# A nanobody against a Roadblock/LC7 domain protein

Target, a Roadblock/LC7 domain-containing protein from a Candidatus Lokiarchaeota archaeon: MRIINFNVNEVQRGMNDIVENSDICGSILCSQEGLIIVDTFGYDSIYNTETISAMSASMIHEHNYGFIPPEEIILIYNNEKIVIRNIFLEEKDQEFLLISIIPINMRYFKRKVNKLEKIIKDNL

Starting nanobody (VHH): QVQLVESGGGLVQAGGSLRLSCAASGFTISGALLAWYRQAPGKEREWVAAIYPDRDSTKYADSVKGRFTISRDNAKNTVYLQMNSLKPEDTAVYYCYVVGNNIYWGQGTQVTVSA

The two are predicted to dock like this:
Amino acid sequence: MRIINFNVNEVQRGMNDIVENSDICGSILCSQEGLIIVDTFGYDSIYNTETISAMSASMIHEHNYGFIPPEEIILIYNNEKIVIRNIFLEEKDQEFLLISIIPINMRYFKRKVNKLEKIIKDNL
Amino acid sequence: QVQLVESGGGLVQAGGSLRLSCAASGFTISGALLAWYRQAPGKEREWVAAIYPDRDSTKYADSVKGRFTISRDNAKNTVYLQMNSLKPEDTAVYYCYVVGNNIYWGQGTQVTVSA
């Protein structure tokens, strides 16, 4: 049996705080297969988070350069971006996807996505 | 003391069935995301099935849909994988995966499906 120290409640709280104090529409932490671990969207959100996480997992696996998966995919739509970041924790042999929905005109969005990633890494 | 104990693996002929169990102790699976993964020799670990804590929504990999069923028994603190119509391609070590306060991986149980 392996136990990975991953304080899910602290990650949820930290991600909620960053999303609530920014223009980010919401963020999802999921497994490489799209299984949702943390979700900052409300239950009655207009976003179908299960569909978004499944699509994001498919995108990461379908766009390998040779045998190397992308570190980040950005899908640009008329009013928003979906930023899919592959987070590999080599020391713990764990891979996660950080998926963020971001308004198209948000400035410095990568800085905010980096803060989300730091919350995840600091609690692993 | 925290434990995840998988059982129910073994050798079975193609077309047969097995039921895997993963019993948790030292923490509760109530409110946890529960899943099964498998890994065949020389291959990457792949997801098989999951059951979410809310509404007991279930999801399956395409390769097992209609043949495998994930379920939970919160009173017994146990997650199950019923595997029917087994194929040689299902041969792998099967791992229990739990996302609660932490992420827990079982040690795995071997499933071997002979032609």
């Amino acid at each position: 049996m392996r136990i990975i120290n991953f304080n899910v409640n602290e990650v949820q709280r930290g991600m909620n705080d960053i999303v609530e104090n920014s223009d980010i529409c919401g963020s999802i932490l999921c497994s490489q297969e799209g299984l949702i671990i943390v979700d900052t969207f409300g239950y009655d959100s207009i976003y179908n988070t299960e569909t978004i996480s499944a699509m994001s997992a498919s995108m990461i696996h379908e766009h390998n350069y040779g045998f190397i998966p992308p570190e980040e995919i950005i899908l640009i739509y008329n009013n928003e971006k979906i930023v899919i970041r592959n987070i590999f924790l080599e020391e713990k042999d764990q891979e996660f996807l950080l998926i963020s929905i971001i308004p198209i005109n948000m400035r410095y969005f990568k800085r905010k996505v980096n803060k989300l990633e730091k919350i995840i890494k600091d609690n692993l | 003391q925290v434990q995840l104990v998988e059982s129910g693996g073994g050798l079975v002929q193609a077309g047969g069935s097995l039921r895997l169990s993963c019993a948790a102790s030292g923490f509760t699976i109530s409110g946890a995301l529960l899943a099964w993964y498998r890994q065949a020799p020389g291959k990457e670990r792949e997801w098989v099935a999951a059951i979410y804590p809310d509404r007991d929504s279930t999801k399956y990999a395409d390769s097992v849909k209609g043949r495998f069923t994930i379920s939970r028994d919160n009173a017994k603190n146990t997650v199950y994988l019923q595997m029917n119509s087994l194929k040689p391609e299902d041969t792998a070590v099967y791992y229990c995966y739990v996302v609660g306060n932490n992420i827990y991986w079982g040690q795995g149980t071997q499933v071997t499906v002979s032609a």

The site combined the target's N-terminal residues, a loop running through Glu33 and Leu35 toward Ile37, and Glu50 on a helix. The nanobody's CDR3 lay along the N-terminal segment, while CDR2 and framework residues met the loop. Numbering is sequential along each chain rather than by an antibody scheme.

All structures were modeled, and every effect on binding is an estimate untested by experiment. Each nanobody mutant was compared with the reference, the best design up to that point.

## CDR3 and the CDR2 turn

Val99Ile, in CDR3, was predicted to weaken binding. Valine had only grazed the target's Val8 and Ile37, and the mutant could not be placed reliably, so no particular contact explained the loss.

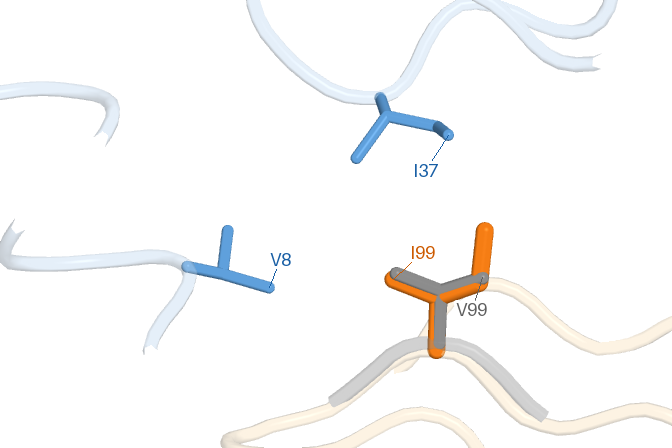
Val99Ile near target Val8 and Ile37, with the old side chain gray, the new one orange and target residues blue. Each close-up shows one of several predicted models, with close polar atoms joined by dashes; the discussion ignores those that don't recur across predictions.

With Arg55Gly, in CDR2, computed binding went up sharply. Arginine's hydrogen bond to the target's Tyr43 disappeared, and glycine made no lasting contact. Elsewhere, nanobody Leu33 gained packing on target Ile37, and nanobody Tyr37 gained a hydrogen bond to Ser31 and packing on Leu35, although Ala50 and Asn102 lost contacts. A small, flexible residue may have let the nanobody settle better. This mutant became the reference.

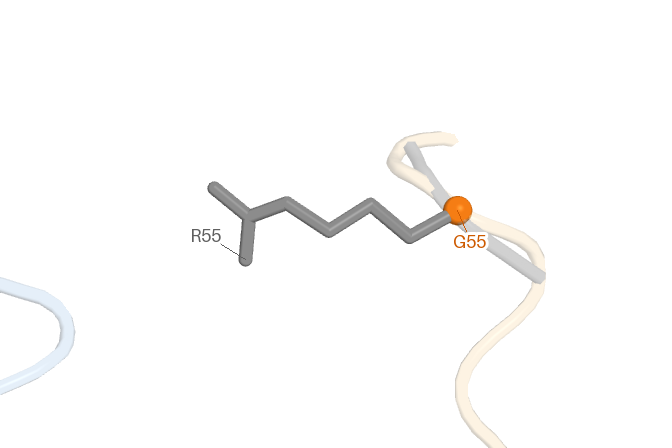
Arg55Gly, with the old binder overlaid on the new pose and no target residue near enough to draw.

Gly100Ser/Asn101Asp, in CDR3, was expected to hurt. Gly100's backbone hydrogen bond to target Val8 was lost, while Asp101 formed one with Phe6. The pose shifted, taking framework Val2 and Leu4 off the target's N-terminus. Neither replacement could be blamed individually.

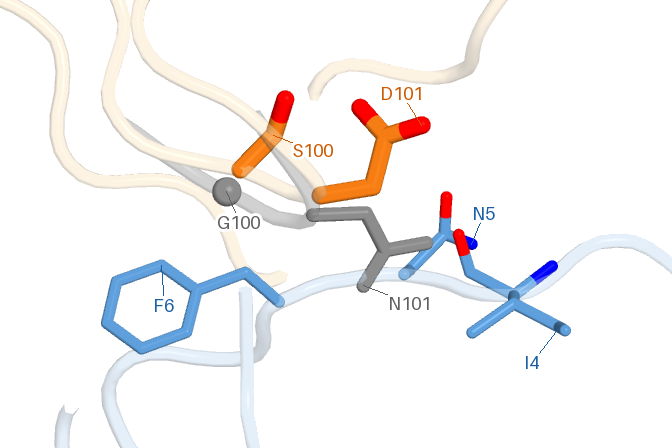
Gly100Ser/Asn101Asp near target Ile4, Asn5 and Phe6.

Val99Ile, now on the Gly55 background, left computed binding essentially unchanged. Valine had packed on target Phe6 and Val8, whereas isoleucine lay against Val8 and Ile37. The shifted pose gained contacts with Asn7 and Lys92 but lost those with Met1 and one with Ile3, apparently an even trade. The reference kept valine.

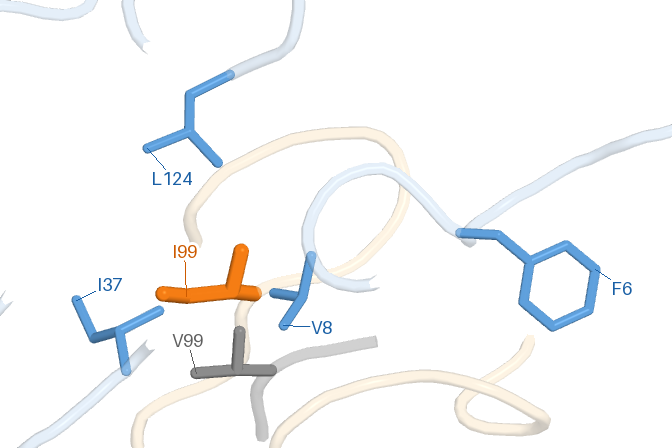
Val99Ile among target Phe6, Val8, Ile37 and Leu124.

## CDR1, CDR2 and the target's Leu35 to Ile37 stretch

Asp54Glu, in CDR2, was predicted to weaken binding greatly. Neither residue held a stable contact with the target, so the interface offered no explanation. The shorter aspartate may have supported the loop's shape.

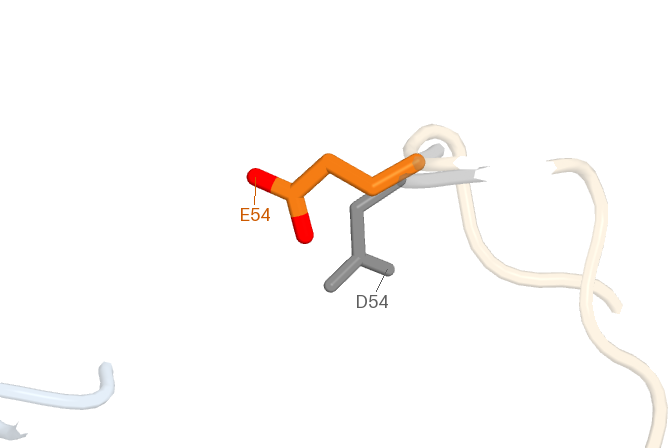
Asp54Glu, with no target residue near enough to draw.

Computed binding also fell steeply with Leu33Met, in CDR1. Leucine had rested on target Ile37, while methionine reached Leu35 instead. Both are hydrophobic, which suggested that leucine's branched shape or its particular partner mattered.

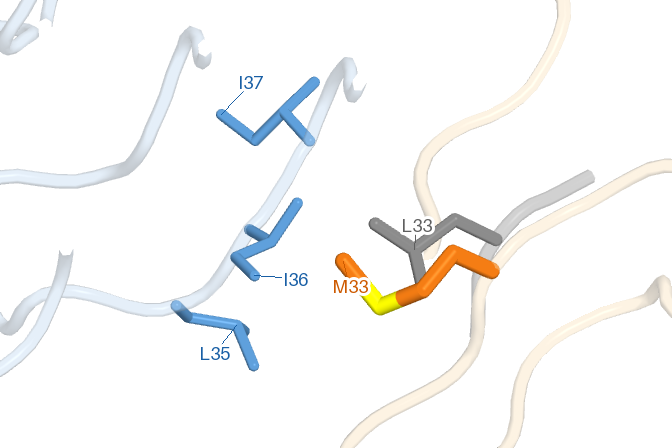
Leu33Met beside target Leu35, Ile36 and Ile37.

Tyr52Met/Asn101Leu, spanning CDR2 and CDR3, was expected to hurt badly. Tyr52 had packed on target Ile36 and hydrogen-bonded to its backbone, while Asn101 had only brushed Phe6 and Asn7. Both polar groups were removed, and no trustworthy pose emerged.

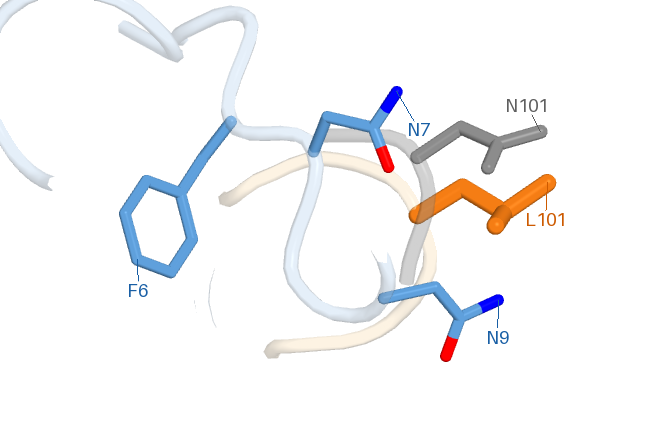
The Asn101Leu replacement near target Phe6, Asn7 and Asn9.

Tyr52Met alone was predicted to weaken binding severely. Methionine, lacking tyrosine's hydroxyl and ring, lost both interactions with target Ile36 and packed on Leu35. The contacts that nanobody Leu33 and Tyr37 had gained with Arg55Gly vanished too. Losing tyrosine could thus account for the preceding result, leaving the effect of Leu101 unknown.

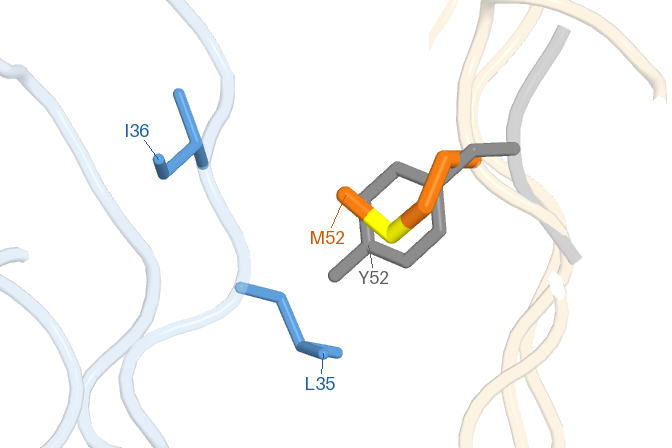
Tyr52Met beside target Leu35 and Ile36.

## CDR3 along the target's N-terminal segment, with CDR1 and CDR2 positions

For Lys59Phe/Ile103His, computed binding went far down. Lys59, in CDR2, had formed a salt bridge with target Glu50. Ile103, in CDR3, had paired its backbone with target Ile4 and packed against Ile4, Phe6 and Phe96. The mutant had no dependable pose, and either the lost charge or a polar ring in that hydrophobic patch could have been responsible.

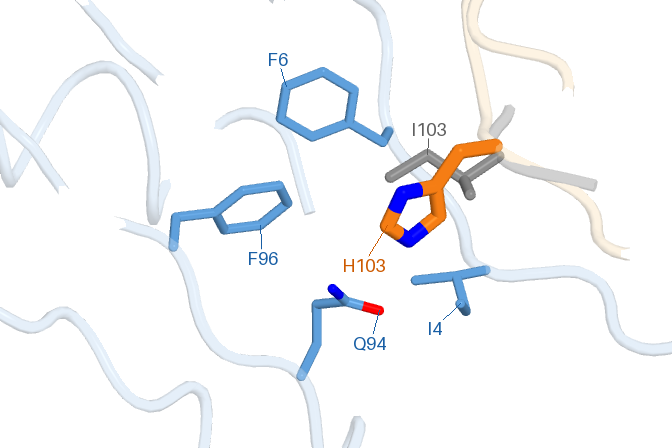
The Ile103His replacement near target Ile4, Phe6, Gln94 and Phe96.

Ala50Trp/Ile103Met was expected to do substantial harm. Ala50, in CDR2, had made only glancing contact with target Leu35. Tryptophan may have crowded that spot, or flexible methionine may have fitted Ile103's patch poorly, but the uncertain pose could not distinguish these possibilities.

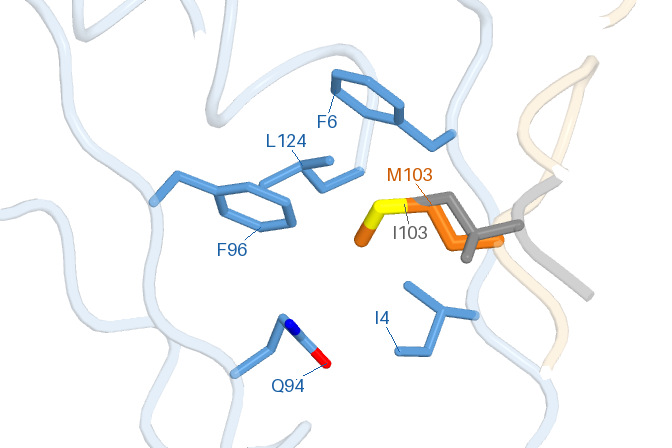
The Ile103Met replacement among target Ile4, Phe6, Gln94, Phe96 and Leu124.

Leu34Pro/Gly100Ser was predicted to weaken binding considerably. Leu34, at the end of CDR1, had no persistent target contact, whereas Gly100 had bonded to the backbone of target Val8. No convincing pose was found. Proline may have distorted the nanobody's backbone, and serine had now appeared in two poorer mutants, though never alone.

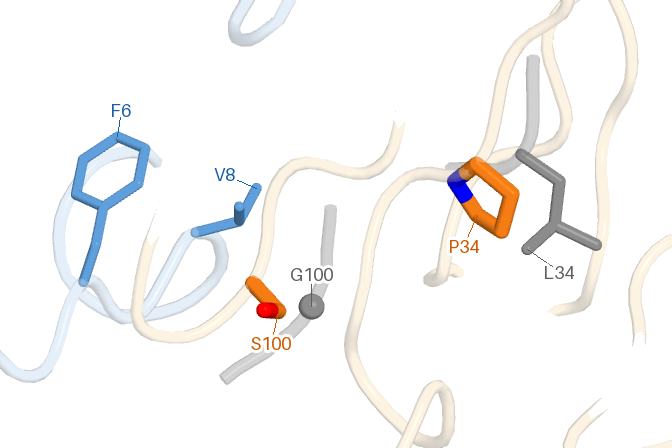
Leu34Pro/Gly100Ser, with target Phe6 and Val8.

Asn102Gly, in CDR3, lowered computed binding. Asparagine had packed on target Ile3 and shared a backbone hydrogen bond with Phe6, while glycine merely skimmed Leu124 in a shifted pose. Glycine can make the same backbone bond, so lost packing or added flexibility was a plausible cause.

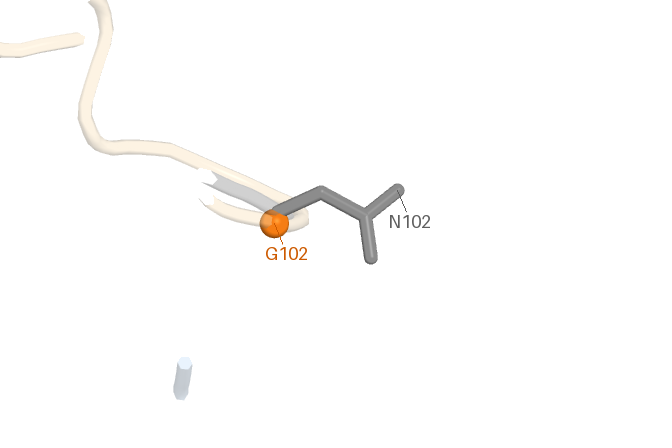
Asn102Gly, with no target residue near enough to draw.

Asn102Ser/Ile103Thr was expected to hurt a great deal. The original pair had held target Ile3, Ile4, Phe6 and Phe96, and the mutant could not be positioned with confidence. Smaller polar side chains probably covered this hydrophobic surface less well, though their separate effects were unresolved.

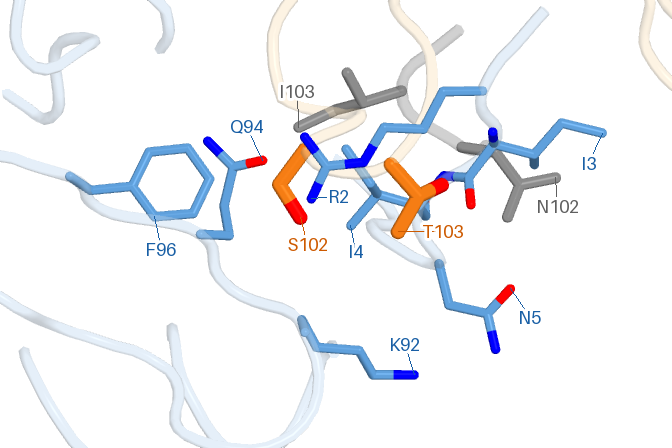
Asn102Ser/Ile103Thr near target Ile3, Ile4, Gln94 and Phe96.

Ile103Leu sent computed binding sharply down. Isoleucine's contacts with target Ile4, Phe6 and Phe96 gave way to an unreliable pose. Leucine has the same size and similar hydrophobicity, so shape seemed to matter. Isoleucine branches next to the backbone, which favors an extended chain and may have supported the pairing with Ile4.

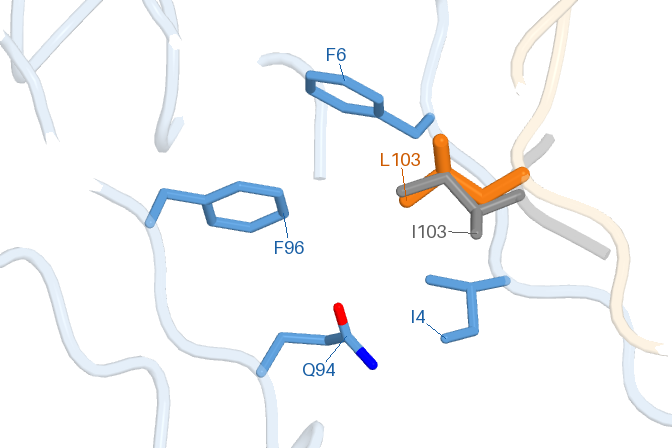
Ile103Leu among target Ile4, Phe6, Gln94 and Phe96.

## Around the target's Asn7, Val8 and Glu50

Leu34Ala/Val99Ile was predicted to strengthen binding. Position 34 had no lasting target contact before or after, and Ile99 again exchanged target Phe6 for Ile37 while keeping Val8. As the pose shifted, nanobody Pro53 gained Val8, Asn101 hydrogen-bonded to Asn7 and Ile103 reached Lys92, while Val2 and Leu4 left the target's N-terminus. Because Val99Ile alone had been neutral on this background, Ala34 seemed to contribute indirectly, perhaps only alongside Ile99. Both replacements entered the reference.

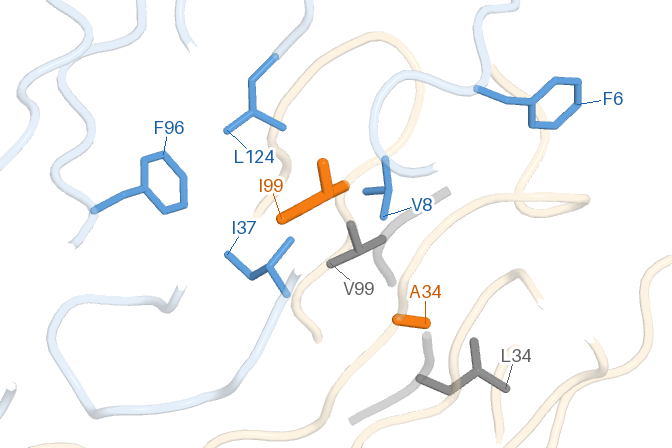
Leu34Ala/Val99Ile, with target Phe6, Val8, Ile37, Phe96 and Leu124.

Ala32Ile/Asn101Tyr, in CDR1 and CDR3, was expected to hurt markedly. Position 32 traded a faint contact with target Phe6 for one with Asn5. Tyr101 kept target Ile3 and added Ile4, but its backbone hydrogen bond went to Lys92 instead of Asn7. The added bulk may have displaced CDR3, though either replacement could have caused the drop.

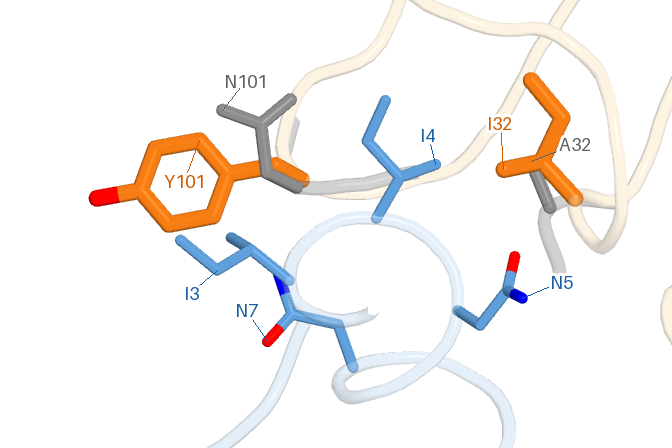
Ala32Ile/Asn101Tyr near target Ile3, Ile4, Asn5 and Asn7.

With Asn101Arg, computed binding went down steeply. Asparagine had packed on target Ile3 and bonded through its backbone to Asn7, and the mutant had no credible pose. A long, charged side chain may have fitted poorly where a compact, neutral one had sat.

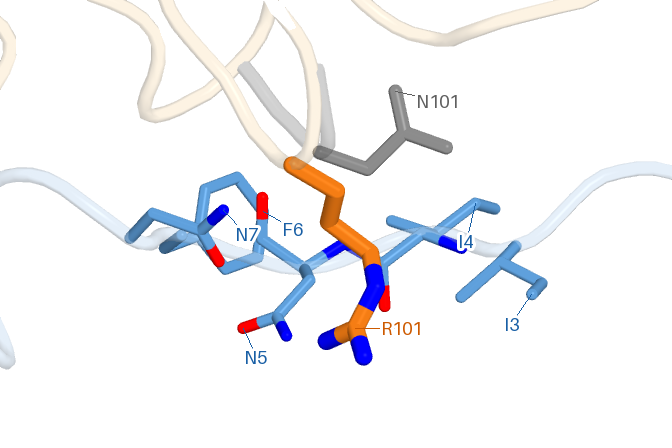
Asn101Arg beside target residues Ile3 through Asn7.

Lys59Glu was predicted to weaken binding greatly. It replaced the positive partner of target Glu50 with another negative charge, and the pose became uncertain. Losing the salt bridge, possibly with added repulsion, was the likely reason.

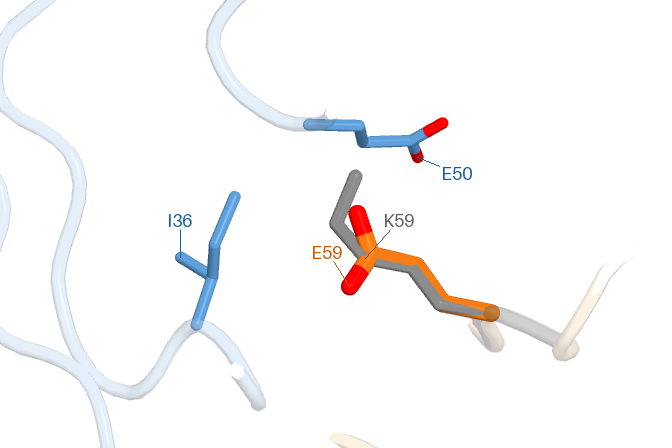
Lys59Glu near target Ile36 and Glu50.

## What the target wants from a binder

The best design carried Leu34Ala/Arg55Gly/Val99Ile and was predicted to bind far more strongly than the start, with a confidently modeled interface.

Its sequence: QVQLVESGGGLVQAGGSLRLSCAASGFTISGALAAWYRQAPGKEREWVAAIYPDGDSTKYADSVKGRFTISRDNAKNTVYLQMNSLKPEDTAVYYCYVIGNNIYWGQGTQVTVSA

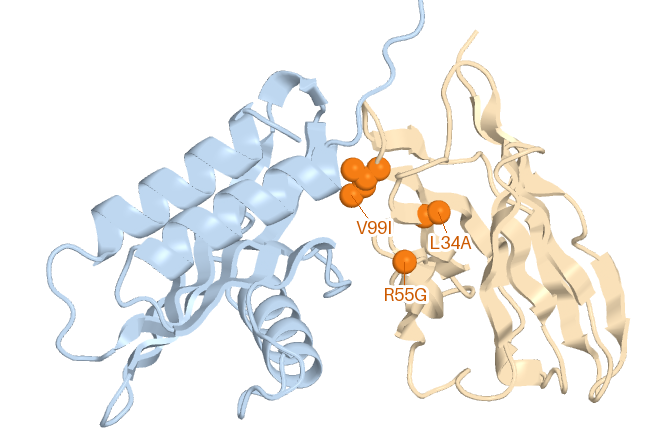
The whole final complex, with the target pale blue, the nanobody pale orange and side chains that differ from the start as orange spheres.

The predictions favored well-fitted hydrophobic side chains on the nanobody: Leu33 and Ile99 against target Ile37, Ile99 and Pro53 against Val8, and Ile103 against Lys92, Gln94 and Phe96. They also favored Tyr52, whose ring and hydroxyl engaged target Ile36, and a positive Lys59 opposite Glu50. Framework Tyr37, Arg45 and Trp47, never varied, held the target's Glu33 and Leu35 between them.

Small or compact residues were preferred in the loops, namely Gly55, Asp54, Ala34 alongside Ile99, and Gly100 and Asn101, whose backbones bonded to target Asn7. The predictions argued against a negative charge at 59, arginine at 55 or 101, glycine at 102 and methionine at 52. Even the conservative Leu33Met, Asp54Glu and Ile103Leu were best avoided, suggesting that this target needs the right side-chain shape as much as the right chemistry.